# Mutational analysis of a minibinder against a clostridial type 11 methyltransferase

The target was a type 11 methyltransferase from Clostridia, or possibly one domain of it.

Target sequence: MGKQEEIKFFNDQAKVWDNKITQEHIKVAKDFISEYNIGANNAVLDVGAGTGIIYTIIDNKNLTDYVGIDIAENMVKEFRKKHPEADIRCDDFELECQLEKAFDFVIIFDGIPHFRNLSKLFENAYNNLNKNGKFIIVHSKTRKEFKANQEKNGYNSEKSLIPTDAELIYHSKEKSFTNIIVEDDRYFKFVCEKN

Starting minibinder: MSVEEELDIYLEKLRKLDDANGGKLISEEEHEAFLKKLKKIYKEGKAKAKSEEELKKLKEKYHEVKMFIAGLYDPDFGFDPDDDDDD

Backbone model:
Amino acid sequence: MGKQEEIKFFNDQAKVWDNKITQEHIKVAKDFISEYNIGANNAVLDVGAGTGIIYTIIDNKNLTDYVGIDIAENMVKEFRKKHPEADIRCDDFELECQLEKAFDFVIIFDGIPHFRNLSKLFENAYNNLNKNGKFIIVHSKTRKEFKANQEKNGYNSEKSLIPTDAELIYHSKEKSFTNIIVEDDRYFKFVCEKN
Amino acid sequence: MSVEEELDIYLEKLRKLDDANGGKLISEEEHEAFLKKLKKIYKEGKAKAKSEEELKKLKEKYHEVKMFIAGLYDPDFGFDPDDDDDD
Repeated sequence: MGKQEEIKFFNDQAKVWDNKITQEHIKVAKDFISEYNIGANNAVLDVGAGTGIIYTIIDNKNLTDYVGIDIAENMVKEFRKKHPEADIRCDDFELECQLEKAFDFVIIFDGIPHFRNLSKLFENAYNNLNKNGKFIIVHSKTRKEFKANQEKNGYNSEKSLIPTDAELIYHSKEKSFTNIIVEDDRYFKFVCEKN
Repeated sequence: MSVEEELDIYLEKLRKLDDANGGKLISEEEHEAFLKKLKKIYKEGKAKAKSEEELKKLKEKYHEVKMFIAGLYDPDFGFDPDDDDDD
């Protein structure tokens, strides 16, 4: 019970997924996009893109490039129906992943609990960033809120699926990222830079 | 008749509900009721199971339905490989 069950879950929900997106999800996404001016004359790699919440917000900002990646085939299909012009790929970002170009931002929005191999994730993020680019992980819940929802569903593991500060710092430094920011106030945000 | 059949039937009813509602999230009251019914069906299935193979199939379907119900309420959850319901 693991990665394949999660892929099936997302595939089962894909057709109705957009109606499960709340105004709070959209508000959080808009807040961090605005804070870092994501999409405005820059290149974005959207990891766990789903049906395209990030793309929908940034596609009018004069992107120099966009690539979305999602492991769930049906999420990618729904993305393509809405945005036939966009480069969205069905791929596993926890495997070897080197794209033909580099990006100013690598983003995971509402996806981090589904990644099991943080070392590979950080390696792939680093290798796909331009110099001075940022790896940004945002979750529209705080760690406390996420854990409370897990417990409501009968999931009581001691393992933190949103990484701890120590885990984030360790993997960032292991891959030579700098300027590490972790905030867990209104929502969870992690930022680091490739210099 | 398999021990997981009632769970299969329940999952299909939940899928039809979700489709009929266009993916609109369920209320907290509905969420609690759906989990309670799931636990009841699972307990009844465990009482019927006669082998380790039947228990395994039942448990796999139970977890599939549990994940589906979680997504009806708040799709922003993580799958937890350390499932405490194994006890």

All structures and effects on binding described here were computed, and none was measured.

## G78Y/D80L

The first candidate, G78Y/D80L, was predicted to bind worse than the starting design, which remained the incumbent. In the binder's C-terminal loop, the Gly78 backbone had hydrogen-bonded to target Gln150, and Asp80 to target Ser157. The candidate could not be placed reliably on the target. Tyrosine may have restricted a backbone that needed glycine's flexibility, and leucine lacks aspartate's hydrogen-bonding side chain.

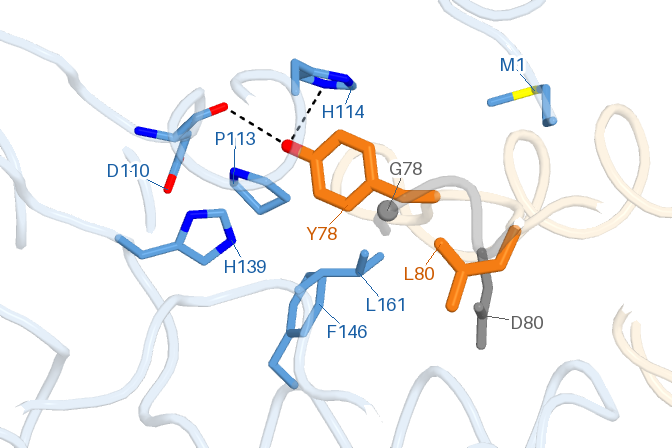
G78Y/D80L, with old side chains in gray, new ones in orange, and target residues including His114, His139 and Phe146 in blue. These views use one predicted model apiece and draw its polar contacts as dashes; the description keeps to bonds found in a majority of the models.

## Y73V/F79Y

Y73V/F79Y was predicted to be severely damaging and was discarded. Binder Tyr73, in helix 3, had rested against target Lys152, while loop residue Phe79 lay against target Met1, Gly2 and Glu6. No dependable model of the complex emerged. Valine's shorter reach or the cost of burying a new hydroxyl at position 79 might have been responsible.

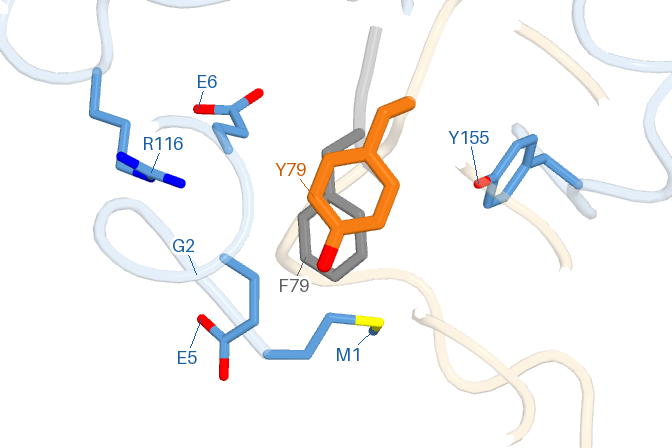
F79Y with target Met1, Gly2, Glu5 and Glu6.

## D18W/L35Y

The D18W/L35Y candidate was a far poorer predicted binder, so the incumbent stood. Asp18, in binder helix 1, had formed a salt bridge with target Lys20, and Leu35, in helix 2, only grazed target Lys152 and Asn153. Tryptophan removed the charge needed for that bridge, and both mutations added bulk, but the binding mode was too uncertain to establish a cause.

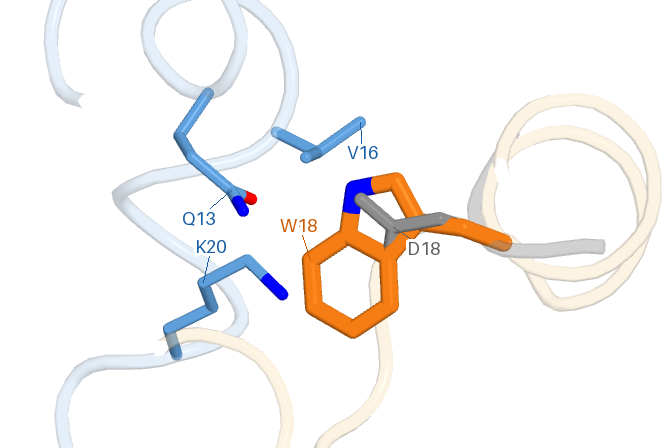
D18W, superimposed on the earlier design's pose, with target Gln13, Val16 and Lys20.

## L25Q/E64Y

L25Q/E64Y was predicted to be tolerated, but brought no clear gain and was not kept. In the binder's first loop, glutamine gave up the contact of Leu25 with target Lys20. In helix 3, Glu64 had paired with target Lys8 while sitting near the like charge of Asp12. Tyrosine instead lay against target Lys8 and Phe9 and hydrogen-bonded to Asp12. Gains and losses may have canceled.

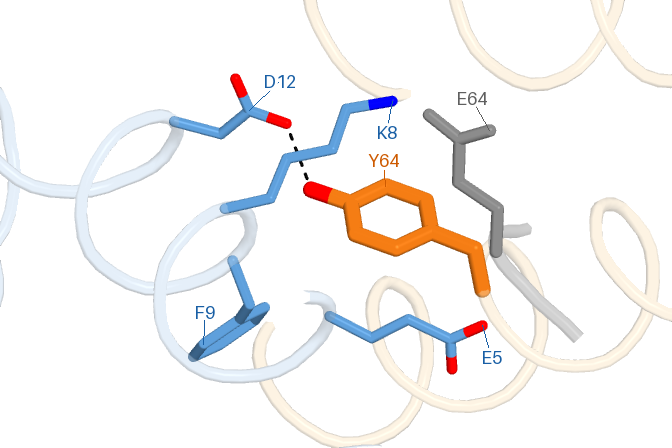
E64Y with target Glu5, Lys8, Phe9 and Asp12.

## L72M

The single mutation L72M was predicted to improve binding, and this candidate became the incumbent. Leu72, in binder helix 3, had only brushed target Lys20, and methionine made similarly faint contact with Lys20 and Gln13. Neighboring binder Tyr73 stopped packing against target Lys152, although a hydrogen bond linked them. These contacts did not explain the gain; a flexible, unbranched chain may simply have fitted better.

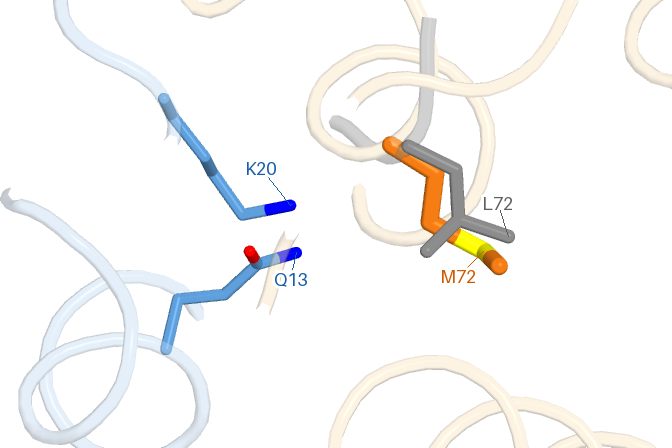
L72M with target Gln13 and Lys20.

## E60V/Y73L

With E60V/Y73L, the binder was predicted to bind worse, and neither helix 3 mutation was retained. Glu60 had lain against target Met1, which the shorter valine scarcely reached. Leu73 made nonpolar contact with target Lys152 but could not reproduce the tyrosine's hydrogen bond. Either loss could have contributed.

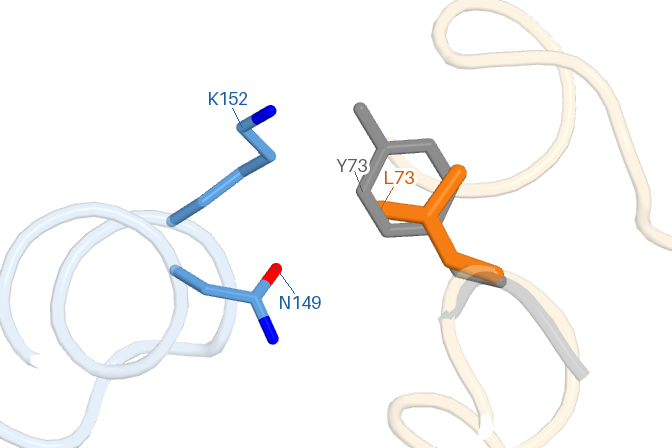
Y73L with target Asn149 and Lys152.

## G71E/Y73K

G71E/Y73K was predicted to impair binding greatly and was rejected. Gly71, in binder helix 3, had sat at the edge of contact with target Phe9, Gln13 and Lys20, and Tyr73 had hydrogen-bonded to target Lys152. The candidate's placement was unresolved. Plausibly, glutamate brought charge into a partly nonpolar space, or the new lysine repelled target Lys152.

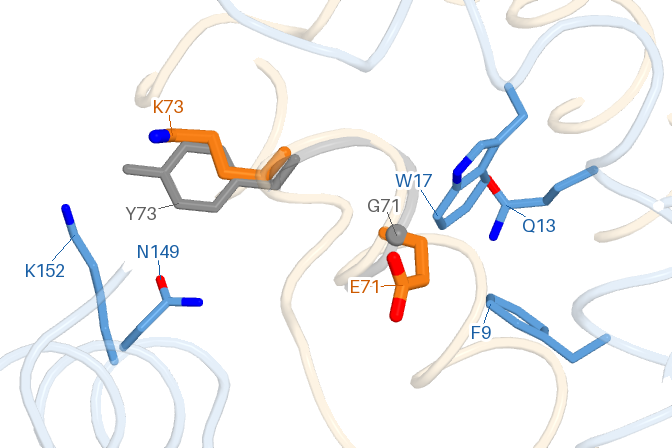
G71E/Y73K with target Phe9, Gln13, Trp17, Asn149 and Lys152.

## G71V/P75I

The G71V/P75I candidate was a better predicted binder and replaced the incumbent. Where glycine had made only marginal contact, Val71 settled against target Phe9 and Lys20. In the following loop, Ile75 preserved proline's contacts with target Trp17, Lys20 and His25 and also reached Ile21. Binder Phe68 gained contact with target Phe9, while binder Glu64 lost both its salt bridge to Lys8 and its unfavorable proximity to Asp12. Together, the branched hydrophobic side chains probably filled this surface more completely.

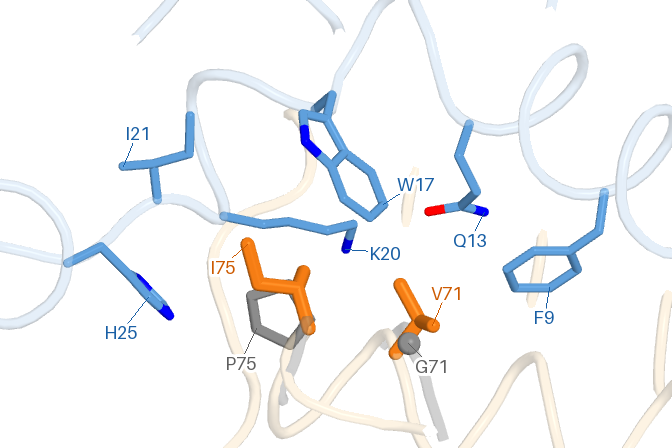
G71V/P75I with target Phe9, Gln13, Trp17, Lys20, Ile21 and His25.

## D18Q/D83Y

D18Q/D83Y was predicted to be advantageous, and both mutations were carried forward. Gln18 exchanged aspartate's salt bridge for hydrogen bonds to target Gln13 and Lys20 and contact with Val16. In the binder's tail, Asp83 had skimmed target Tyr155, Asn156 and Ser157, whereas tyrosine made no lasting contact. Binder Val71 also gained a backbone hydrogen bond to target Lys20, and binder Arg15 was no longer near the like charge of target Lys8. Glutamine's longer, polar chain was a likely contributor, although it was not tested alone.

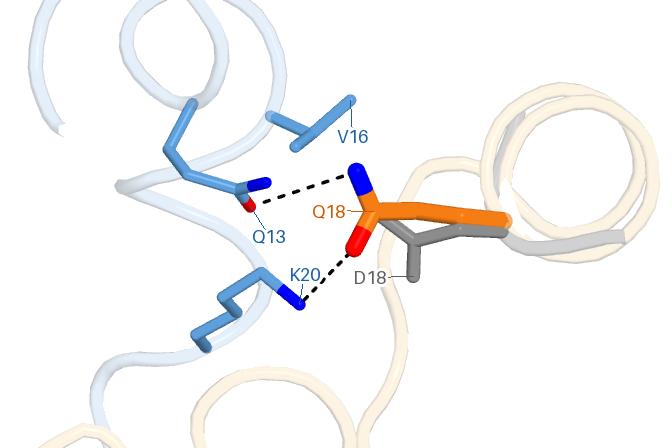
D18Q with target Gln13, Val16 and Lys20.

## L25E/M67V

Binding was predicted to be much worse for L25E/M67V, which was set aside. Glu25 lost leucine's contact with target Lys20 and only approached Thr22. Val67, in helix 3, still met target Met1 and Phe9, but binder Phe77 shifted from target Phe9 to Asn153, and binder Val71 left target Gln13. Because glutamine at position 25 had lost the same Lys20 contact in a tolerated candidate, the new charge or repacking around the shorter valine seemed likelier causes.

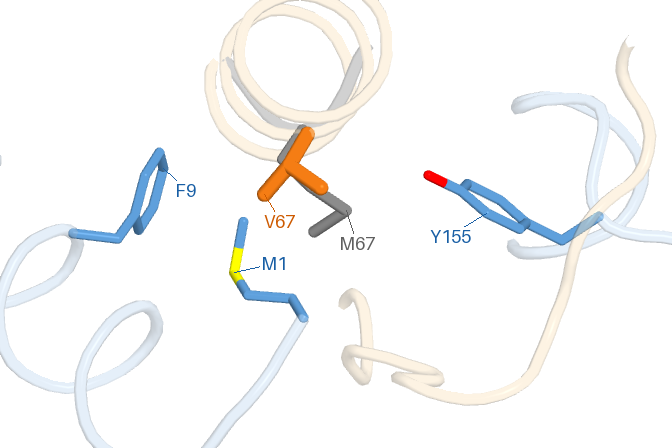
M67V with target Met1, Phe9 and Tyr155.

## G23M

On its own, G23M was predicted to be highly damaging, and glycine was retained. The backbone of Gly23, in the binder's first loop, had hydrogen-bonded to target Lys20. Methionine instead lay against target Val16 and Asn19, and the bonds from binder Gly22 to target Asn19 and from binder Gln18 to target Gln13 also disappeared. The side chain apparently disturbed a close backbone approach, and the new nonpolar contacts did not compensate.

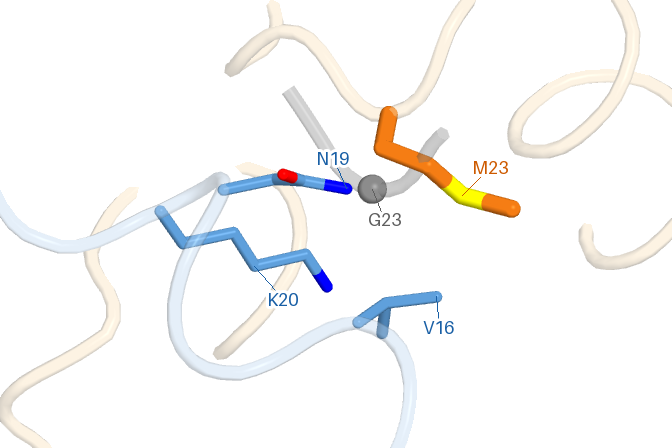
G23M with target Val16, Asn19 and Lys20.

## M72I/D74E

M72I/D74E yielded a much poorer predicted binder and left the incumbent in place. Ile72, like methionine, hardly contacted target Lys20. In the adjoining loop, Glu74 kept aspartate's salt bridge with target Lys141 but lost contact with Asn149, and binder Pro81 parted from target Leu161. These modest differences did not account for so large a decline. Branching at position 72 or extra length at 74 may have strained the end of helix 3.

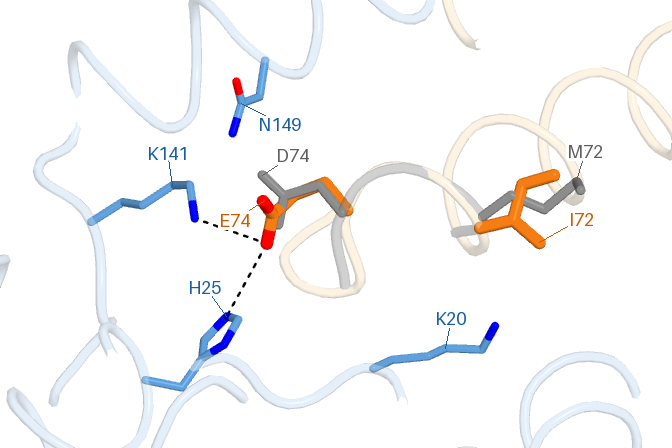
M72I/D74E with target Lys20, His25, Lys141 and Asn149.

## Q18H/D82Q

Q18H/D82Q was predicted to impair binding and was not adopted. His18 maintained the hydrogen bonds to target Gln13 and Lys20 but not the contact with Val16. In the binder's tail, neutral Gln82 lost aspartate's salt bridge to target Lys159 and found no stable partner. Binder Val71 also lost contact with target Phe9. Reduced packing and the missing charge pair could both have mattered.

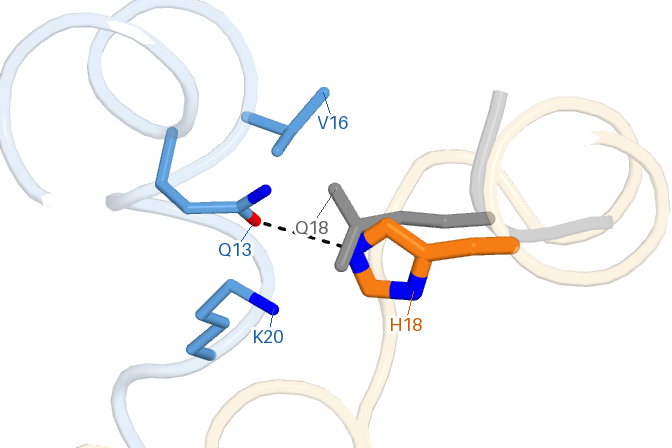
Q18H with target Gln13, Val16 and Lys20.

## L38A/E60F

The L38A/E60F candidate was predicted to bind better and became the incumbent. Position 38, in binder helix 2, made no sustained target contact before or after mutation. Glu60 had by now disengaged too, but phenylalanine lay against target Met1 and Glu5. Binder His63 and Glu64 also gained contact with Met1, and binder Asp80 with the target Asn156 backbone, although binder Lys66 left target Tyr155. The large ring probably covered the target's N-terminus as valine could not, but an indirect effect of Ala38 remained possible.

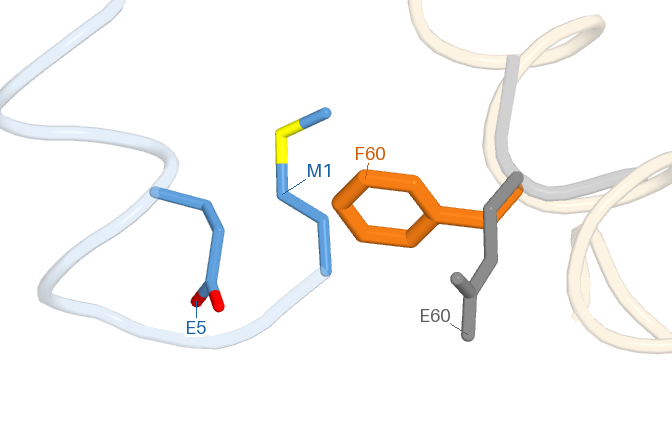
E60F with target Met1 and Glu5.

## M72W/D80I

M72W/D80I was predicted to bind far worse and was dropped. Despite its size, Trp72 remained only marginally in contact with target Lys20. Ile80 lay against target Gln150 and Tyr155 but forfeited aspartate's hydrogen bonds to the backbone of target Asn156 and Ser157. Binder Gly23 lost its bond to target Lys20, and binder Phe60 left target Met1. As with D80L, the result suggested a need for a polar side chain at position 80, though neither mutation there was tested alone.

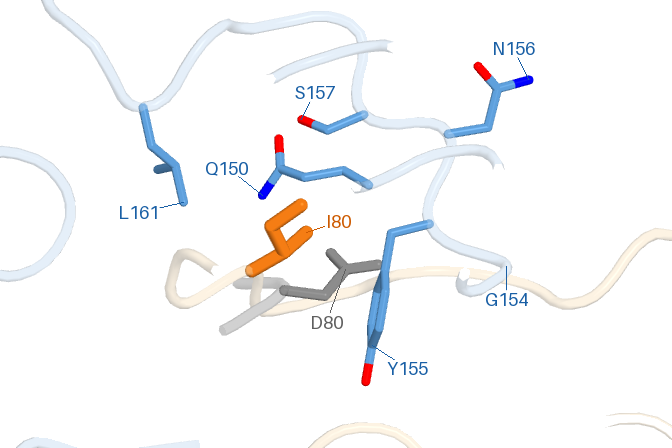
D80I with target Gln150, Tyr155, Asn156 and Ser157.

## The final design and the target's preferences

The best design carried D18Q/L38A/E60F/G71V/L72M/P75I/D83Y. It was predicted to bind far better than the starting design, with a confidently modeled interface.

Final sequence: MSVEEELDIYLEKLRKLQDANGGKLISEEEHEAFLKKAKKIYKEGKAKAKSEEELKKLKFKYHEVKMFIAVMYDIDFGFDPDYDDDD

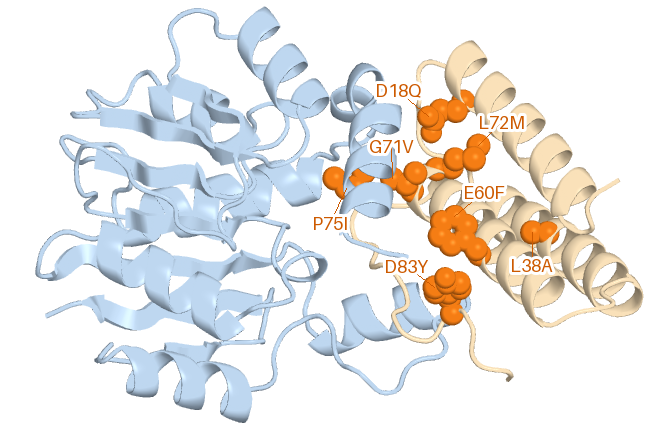
The final complex, with the target in pale blue, the binder in pale orange, and side chains that differ from the start as orange spheres.

Since most mutations came in pairs, most preferences at individual positions were inferences. The predictions favored hydrophobic coverage of the target's N-terminal region: an aromatic ring at binder position 60 against Met1 and Glu5, valine at 71 against Phe9 and Trp17, and isoleucine at 75 against Trp17, Lys20 and His25. Binder Met67, Phe77 and Phe79 completed the packing around target Phe9. At binder position 72, flexible methionine was preferred.

Around this core, the predictions favored well-matched polar groups. These were glutamine at binder position 18 for target Gln13 and Lys20, and aspartate at 74 for target Lys141 and at 80 and 82 for the target loop around Ser157. Salt bridges from binder Arg15, Glu28 and Asp76 to target Asp12, Lys152 and Lys141, respectively, persisted in the final model. Glycine was favored at binder position 23, and probably at 78, where the backbone itself bonded to the target.

The changes to avoid, according to these predictions, were a side chain at binder position 23 and, less certainly, negative charge at 25 or 71, bulky rings at 18 or 72, shortening Met67, replacing Tyr73, and hydrophobic substitutes for Asp80.